# Fitting a nanobody to the helices of FliS

The surface this nanobody covers is a stretch of helices where greasy and aromatic side chains lie between charged ones. It belongs to the flagellar protein FliS, from the Bacteroidota/Chlorobiota group. No binding has been measured, so every structure and outcome here is a computed prediction.

Target sequence: MSTLHYMRQYQEQAVLSASPAQLILKLYDLGIAACKRGDRAKVRAVLVELISALNFEAGGELAERLYALYEFCLRESAIGDLSVVQRILEGLREAWYEGVVMARAA

Starting nanobody: EVQLVESGGGLVQAGGSLRLSCAASGSISNILTMGWYRQAPGKQRVVVASIFDDGHIFYSNSVKGRFTISRDNAKNTVYLQMNSLKPEDTAVYYCWLLRKDASEYWGQGTQVTVSS

Predicted structure:
């Protein structure tokens, strides 16, 4: 499946929700900030929003890989190290900003 | 709020099968996903399988092809059919429910022990 096909699928998802590219980047920013201040409840709320925003039908394997990563972050945010969650969200934010998130989640 | 009642755990020999059940009751609207986690001694609790409100099913790589998750919406019950069990499947298995408002609920856990 080509990179253009993945980008098209994400653009279609973006059209279905208001400012979805801005929303996803905002969610990463909110989650990163919550990690820095130790706000586990807010970190969890952000992660659930990210999971809820996944489109498994359009996103396929990428959406499943993102789910596994968000789910790992959910478990870490409960009793683990929020700096690990912060690092993962920062990496995802960078990949999303650079337009490669659909091909390489992580 | 939400109560999750698990059943079906036990001791089984390698290669055997078990079926776990989890009945949900209480405030069960707006479910995003339900599923199963497991926790082996000294390890973190990790996802085994999830079934989403849109019907999508996720399996961890370690159980794909051996485990099957299903849901009976009339009974608000999820099942985990575990076939071809291996000693490394030995763990406490937890039913899990995540609502769209970020609330999550856990069952009490049921021990699954797979002897070699």
């Amino acid at each position: 499946m080509s990179t253009l096909h993945y980008m098209r699928q994400y653009q279609e998802q973006a059209v279905l929700s208001a400012s979805p590219a801005q929303l996803i980047l905002k969610l990463y920013d909110l989650g990163i900030a919550a990690c820095k201040r130790g706000d586990r409840a807010k970190v969890r709320a952000v992660l659930v929003e990210l999971i809820s925003a996944l489109n498994f039908e359009a996103g396929g394997e990428l959406a499943e890989r993102l789910y596994a990563l968000y789910e790992f972050c959910l478990r870490e945010s409960a009793i683990g190290d929020l700096s690990v969650v912060q690092r993962i969200l920062e990496g995802l934010r960078e990949a999303w900003y650079e337009g490669v998130v659909m091909a390489r989640a992580a | 709020e939400v109560q999750l009642v698990e059943s079906g755990g036990g001791l089984v020999q390698a290669g055997g099968s078990l079926r776990l059940s989890c009945a949900a009751s209480g405030s069960i609207s707006n479910i995003l996903t339900m599923g199963w986690y497991r926790q082996a001694p000294g390890k973190q609790r990790v996802v085994v399988a999830s079934i989403f409100d849109d019907g999508h099913i996720f399996y961890s790589n370690s159980v794909k092809g051996r485990f099957t998750i299903s849901r009976d919406n009339a009974k608000n019950t999820v099942y985990l059919q575990m076939n071809s069990l291996k000693p490394e499947d030995t763990a406490v298995y937890y039913c899990w429910l995540l609502r769209k408002d970020a609330s999550e609920y856990w069952g009490q856990g049921t021990q699954v022990t797979v002897s070699s």

Numbering runs sequentially along each chain, without an antibody numbering scheme. The binder's CDR2 loop lies over the target's Phe56, Glu64 and Tyr67, its CDR3 reaches Arg44 and Val48, and its framework meets Glu71 and Arg75. Each candidate makes substitutions in the baseline, the best binder so far, and is compared with it.

## Leu32→Ile and Phe52→Ser

Q: Binder Leu32 rests on the target's Ile51 and Ser52, and binder Phe52 on Phe56 and Tyr67. What happens with isoleucine and serine in their places?

A: The candidate is predicted to bind much more weakly, with no reliable pose. Serine probably leaves a gap beside the target's rings, though either substitution could contribute.

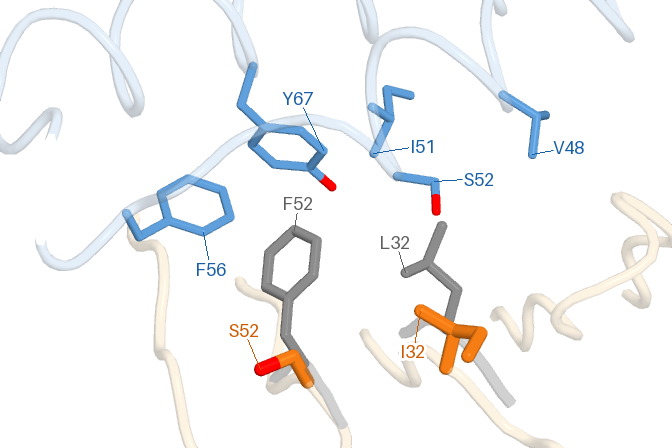
Leu32→Ile and Phe52→Ser, overlaid on the baseline pose near target Ile51, Ser52, Phe56 and Tyr67, with old side chains gray, new ones orange and target residues blue. The close-ups each come from a single predicted structure, whose polar contacts are dashed; the text goes by what most predictions agree on, which may be fewer bonds.

## Arg99→Trp and Glu104→Asp

Q: Binder Arg99 grazes target Val48, while Glu104 forms salt bridges with target Arg44 and Arg75. How do a large ring and a shorter acid fare?

A: Predicted binding is far weaker, and the complex has no settled arrangement. There are no dependable contacts to show which substitution is responsible.

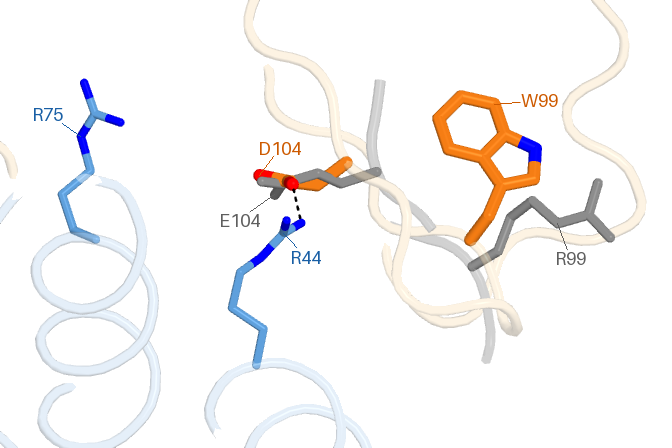
Glu104→Asp and Arg99→Trp, with target Arg44 and Arg75.

## Phe52→Leu, Arg99→Val and Lys100→Arg

Q: Binder Phe52 lies against target Phe56 and Tyr67, while Arg99 and Lys100 only brush Val48. What do leucine, valine and arginine do here?

A: This version is expected to bind much more weakly and cannot be placed with confidence. Phe52 has the most contact to lose, making it the likeliest cause.

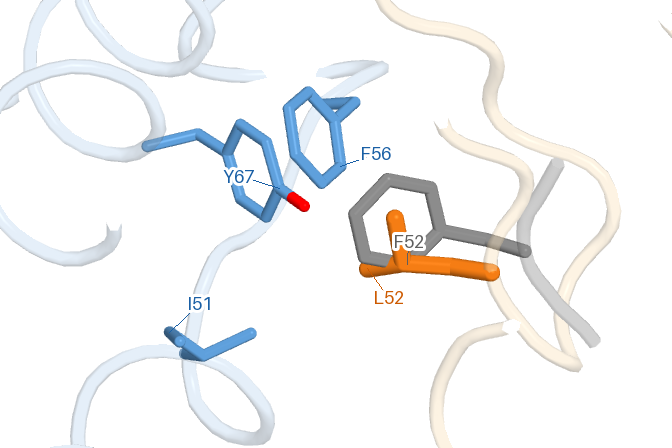
Phe52→Leu beside target Ile51, Phe56 and Tyr67.

## Asp54→Asn and Glu104→Asp

Q: Binder Asp54 hardly reaches target Phe56, and Glu104 pairs with Arg44 and Arg75. What if the first loses its charge and the second is shortened?

A: The candidate is predicted to bind more tightly and becomes the baseline, carrying both substitutions forward. Asn54 makes no lasting contact, and Asp104 keeps its salt bridge to Arg44 but lets go of Arg75. Binder Trp96 and Leu98 now pack against target Leu74, while binder His56 stops packing on Glu64 but retains its hydrogen bond.

The added hydrophobic contact may explain the gain, though neither substitution can take sole credit. Asp104 also appeared alongside Trp99, which suggests that tryptophan was the trouble there.

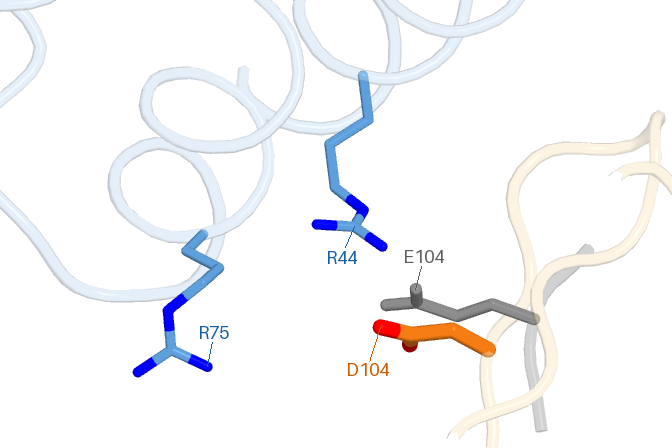
Glu104→Asp with target Arg44 and Arg75.

## Leu32→Phe, Ser50→Arg and Phe52→Trp

Q: In this baseline, binder Leu32 touches target Ile51, Ser50 hydrogen-bonds to Tyr67, and Phe52 contacts Ile51, Phe56 and Tyr67. What follows when all three grow?

A: Much weaker binding is predicted, without a trustworthy pose. So much extra bulk may crowd the area around target Ile51 and Tyr67.

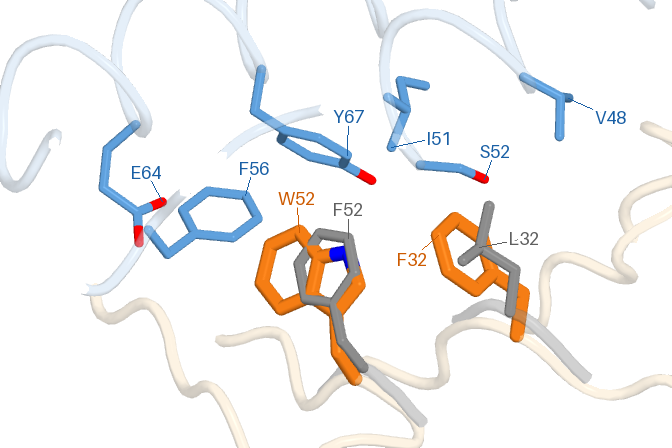
Phe52→Trp and Leu32→Phe near target Ile51, Ser52, Phe56 and Tyr67.

## Ser50→Thr, Phe52→Arg and Arg99→Tyr

Q: Binder Ser50 bonds to and packs against target Tyr67, Phe52 covers Ile51, Phe56 and Tyr67, and Arg99 skims Val48. How do threonine, arginine and tyrosine compare?

A: They are predicted to bind far more weakly. Thr50 keeps the hydrogen bond, and Tyr99 remains peripheral. Arg52 packs on target Ile51 and bonds to its backbone, but leaves both aromatic rings.

Binder Tyr37 and Val47 stop packing on target Glu71, and Phe58 on Glu64, as Trp96 and His56 respectively move in. The new contacts apparently cannot repay the lost packing.

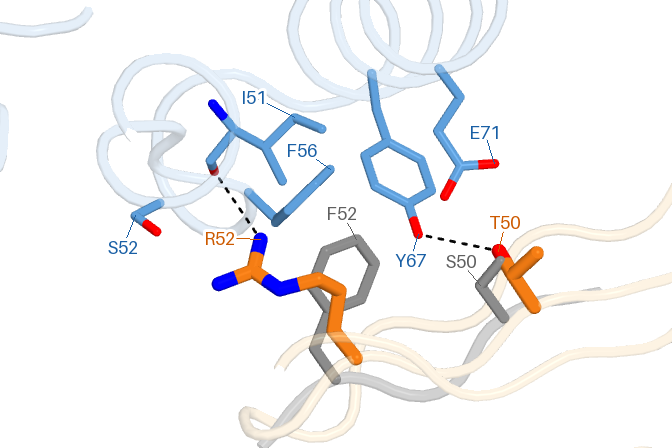
Phe52→Arg and Ser50→Thr near target Ile51, Phe56, Tyr67 and Glu71.

## Leu32→His, Ser50→Ile and Trp96→Val

Q: Binder Leu32, Ser50 and Trp96 meet target Ile51, Tyr67 and Leu74, respectively. What is the effect of histidine, isoleucine and valine?

A: The candidate is modelled as binding much more weakly, and its position is uncertain. Isoleucine has no hydroxyl to offer Tyr67, and valine may be too short to reach Leu74.

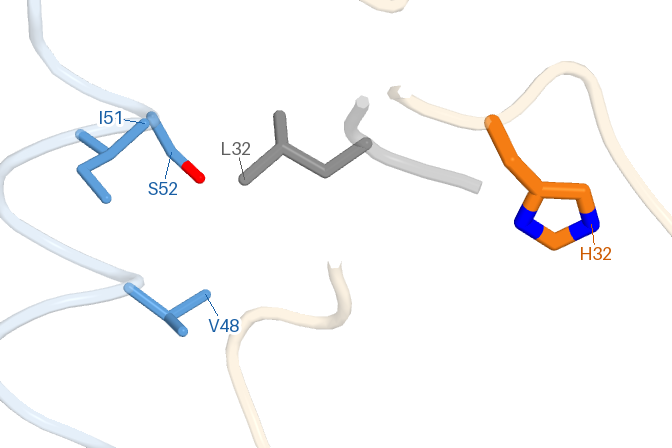
Leu32→His, overlaid on the baseline pose near target Val48, Ile51 and Ser52.

## Ala102→Asp and Asp104→Ile

Q: Binder Ala102 nestles against target Arg44 and Val48, its backbone bonding to Arg44, which also pairs with binder Asp104. What if the acid moves to position 102?

A: Predicted binding becomes far weaker. Asp102 touches target Ala45 and Val48, and Ile104 packs on Leu74, but neither holds Arg44. Binder Trp96 and Leu98 lose Leu74, and His56 replaces Phe58 in packing on Glu64. The acid's placement seems to matter, beyond simply having a negative charge in the loop.

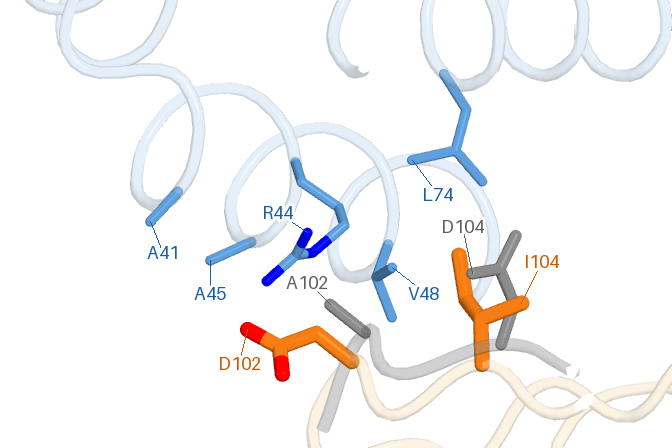
Ala102→Asp and Asp104→Ile near target Arg44, Ala45, Val48 and Leu74.

## Leu32→Lys, Phe58→Gly and Ala102→Pro

Q: Binder Leu32 contacts target Ile51, Phe58 lies on Glu64 and Tyr67, and Ala102 engages Arg44 and Val48. How do lysine, glycine and proline perform?

A: The nanobody is expected to bind much more weakly, and no convincing complex emerges. Glycine removes a whole ring, proline constrains the loop, and lysine puts charge beside a greasy residue. Any of these could hurt.

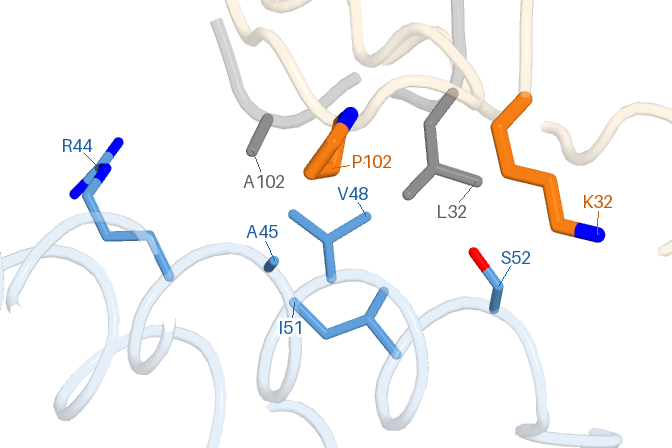
Ala102→Pro and Leu32→Lys near target Arg44, Val48 and Ile51.

## Lys100→Glu, Ala102→Gly and Asp104→Asn

Q: Binder Lys100 grazes target Val48, while Ala102 and Asp104 hold Arg44. What comes of reversing a charge, removing a methyl group and neutralizing the acid?

A: Binding is predicted to be far weaker, with the pose unresolved. Asparagine cannot form a salt bridge, and glycine may loosen the loop around Arg44.

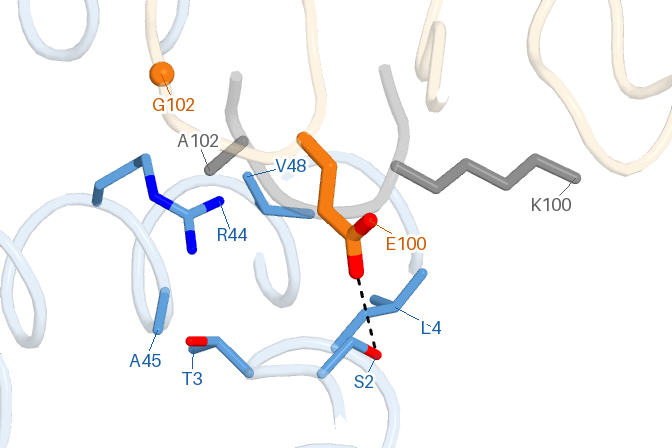
Ala102→Gly and Lys100→Glu near target Arg44, Ala45 and Val48.

## Leu32→Ile, Phe52→Gly and Phe58→Val

Q: Binder Leu32 touches target Ile51, and Phe52 and Phe58 both press on Tyr67. What happens with isoleucine, glycine and valine?

A: The prediction is much weaker binding and no dependable placement. Removing both rings probably strips away much of the cover over Tyr67.

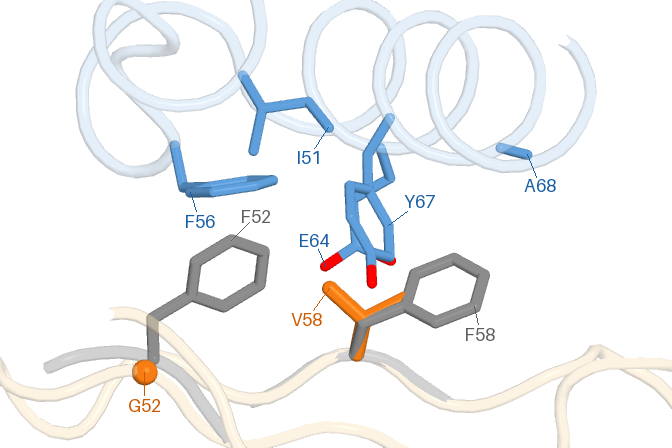
Phe58→Val and Phe52→Gly, overlaid on the baseline pose near target Phe56, Glu64 and Tyr67.

## Thr33→Ile, His56→Tyr and Ile57→Lys

Q: Binder Thr33 just reaches target Tyr67, His56 packs on Phe56 and hydrogen-bonds to Glu64, and Ile57 brushes Glu64. What do isoleucine, tyrosine and lysine bring?

A: This candidate is predicted to bind more tightly, and all three substitutions enter the baseline. Ile33 packs against Tyr67. Tyr56 preserves the histidine's contacts and adds packing on Glu64, which Lys57 only skims. The binder's own Lys64 gains a salt bridge to target Glu64, while binder Leu32 leaves Ile51.

Isoleucine plausibly offers Tyr67 more nonpolar surface, and tyrosine supplies both a ring for Phe56 and a hydroxyl for Glu64. Their separate contributions are unknown.

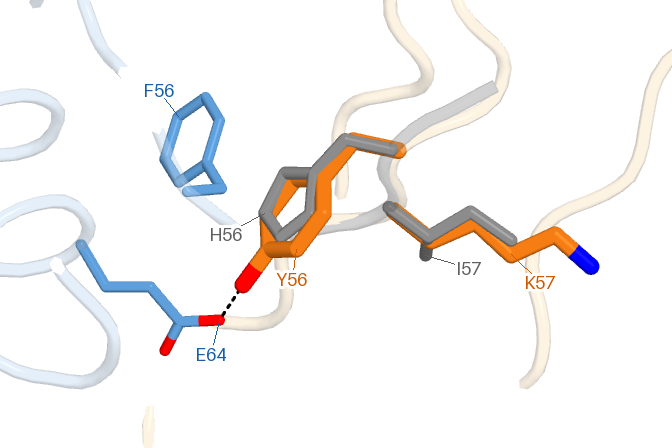
His56→Tyr and Ile57→Lys with target Phe56 and Glu64.

## Ile33→Trp, Phe52→Ile and Tyr56→Leu

Q: Binder Ile33 sits on target Tyr67, Phe52 spans Ile51, Phe56 and Tyr67, and Tyr56 meets Phe56 and Glu64. What if position 33 gains a ring and the others lose theirs?

A: Far weaker binding is expected, and the pose is unreliable. Tryptophan may be too large here, and leucine cannot reproduce the side-chain hydrogen bond to Glu64.

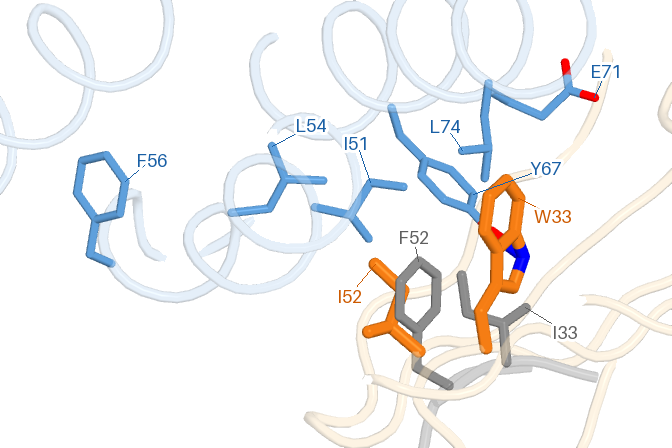
Ile33→Trp and Phe52→Ile near target Ile51, Phe56 and Tyr67.

## Tyr56→Trp and Leu98→Trp

Q: Binder Tyr56 engages target Phe56 and Glu64, and Leu98 touches Val48 and Leu74. How does tryptophan fare at both positions?

A: The pair is predicted to bind much more weakly, with no well-defined complex. The larger ring may overfill the space between Val48 and Leu74, or offer Glu64 a poorly placed donor.

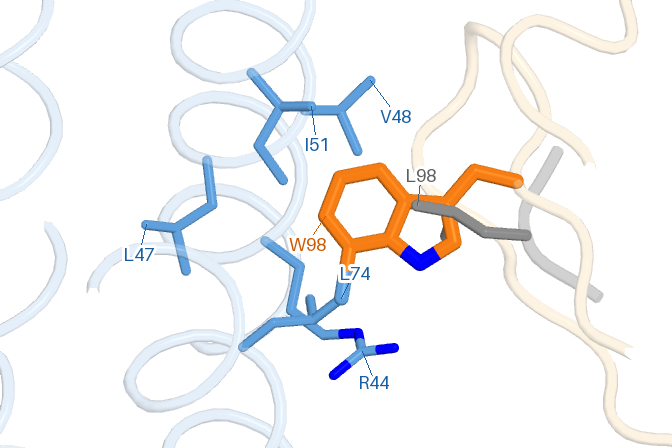
Leu98→Trp near target Val48, Ile51 and Leu74.

## Phe52→Asn and Asp104→Ser

Q: Binder Phe52 packs on target Ile51, Phe56 and Tyr67, and Asp104 pairs with Arg44. What do small, neutral polar residues do in their places?

A: Computed binding is far weaker, and the nanobody finds no clear position. Losing both hydrophobic packing and a charge pair is a plausible cause.

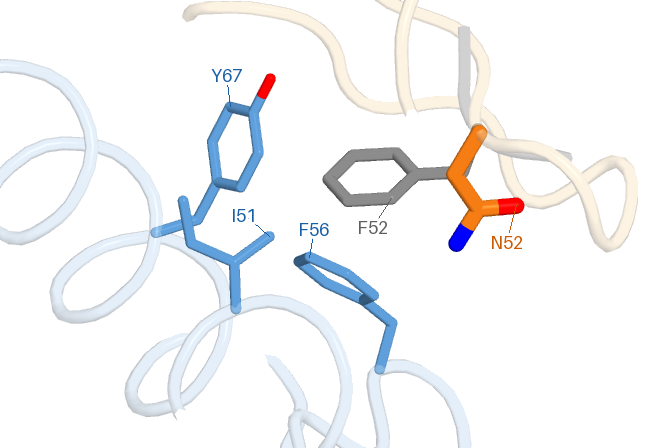
Phe52→Asn beside target Ile51, Phe56 and Tyr67.

## Phe52→Gln and Asp104→Thr

Q: With binder Phe52 still on target Ile51, Phe56 and Tyr67, and Asp104 on Arg44, how do the slightly larger glutamine and threonine compare?

A: They too are predicted to bind much more weakly than the baseline, with no credible pose. An extra carbon apiece restores neither ring nor charge.

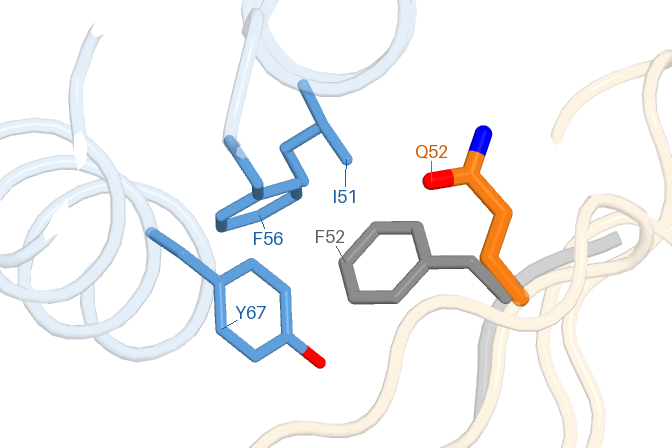
Phe52→Gln, overlaid on the baseline pose beside target Ile51, Phe56 and Tyr67.

## Phe52→Ile and Lys57→Arg

Q: Binder Phe52 covers target Ile51, Phe56 and Tyr67, while Lys57 glances off Glu64. What happens if one stays hydrophobic and the other stays positive?

A: The candidate is predicted to bind more weakly. Ile52 keeps Phe56 and Tyr67 but misses Ile51, and Arg57 has no stable partner. Binder Phe58 gains target Ala68, but Trp96 and Leu98 lose Leu74, and Ala102 loses Val48.

Isoleucine seems a partial stand-in for the ring. The milder loss here suggests that Trp33 or Leu56 added to the damage when they accompanied it.

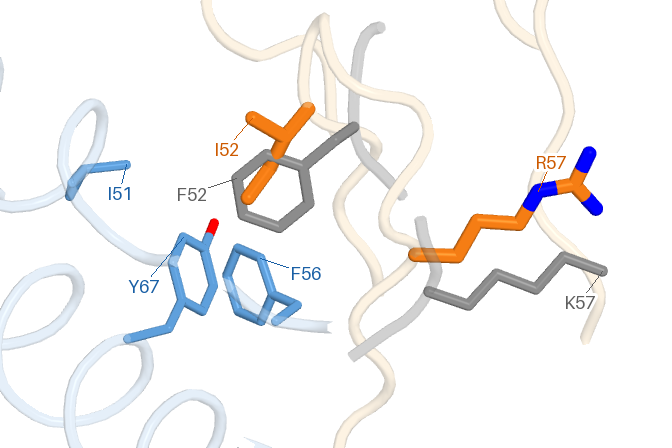
Phe52→Ile and Lys57→Arg, with target Ile51, Phe56 and Tyr67.

## Phe52→Leu, Arg99→Gln and Ala102→Leu

Q: Binder Phe52 contacts target Ile51, Phe56 and Tyr67, Arg99 has no consistent partner, and Ala102 lies against Arg44 and Val48. What do two leucines and a glutamine change?

A: Much weaker binding is predicted, with no secure pose. Leucine may underfill position 52 and crowd position 102.

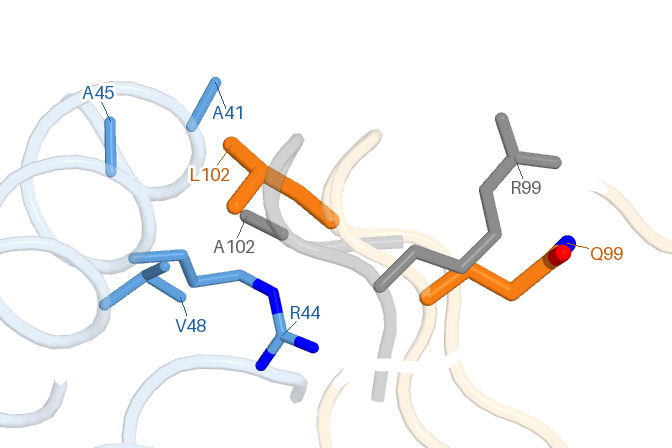
Ala102→Leu and Arg99→Gln near target Arg44, Ala45 and Val48.

## What FliS wants from a binder

The best design carries Thr33→Ile, Asp54→Asn, His56→Tyr, Ile57→Lys and Glu104→Asp. It is predicted to bind far more tightly than the starting nanobody, with a confidently modelled interface.

Final nanobody: EVQLVESGGGLVQAGGSLRLSCAASGSISNILIMGWYRQAPGKQRVVVASIFDNGYKFYSNSVKGRFTISRDNAKNTVYLQMNSLKPEDTAVYYCWLLRKDASDYWGQGTQVTVSS

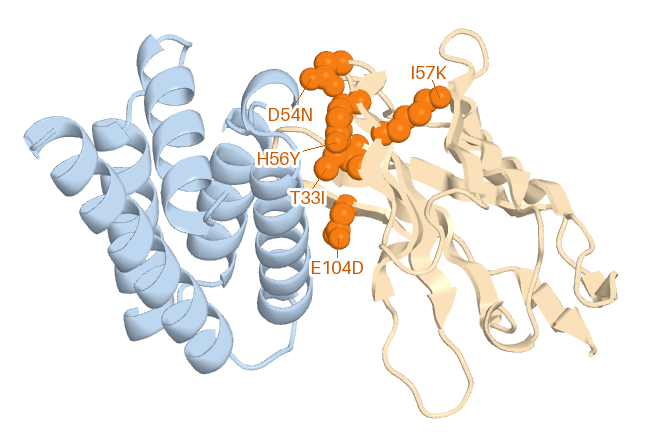
The whole final complex, with the target pale blue, the binder pale orange and side chains that differ from the start as orange spheres.

The predictions favor close hydrophobic cover over target Ile51, Phe56 and Tyr67. Binder Phe52 spans this patch, helped at Tyr67 by aliphatic Ile33, aromatic Phe58 and the small hydroxyl side chain of Ser50. Target Glu64 suits a hydrogen-bonding ring at binder position 56 and a positive partner in binder Lys64.

Across the site, they favor hydrophobic Trp96 and Leu98 against target Leu74, a small Ala102 beside Val48 and Arg44, and an acid at position 104 for Arg44. The binder's framework Tyr37, Val47 and Trp106 cover target Glu71 and Arg75, though none was varied.

Because substitutions always came in groups, lessons about single positions remain inferences. Still, every candidate that replaces Phe52, replaces Ala102 or removes the charge at 104 is predicted to bind more weakly. The predictions favor avoiding those changes, along with much bulkier side chains where the binder already packs closely.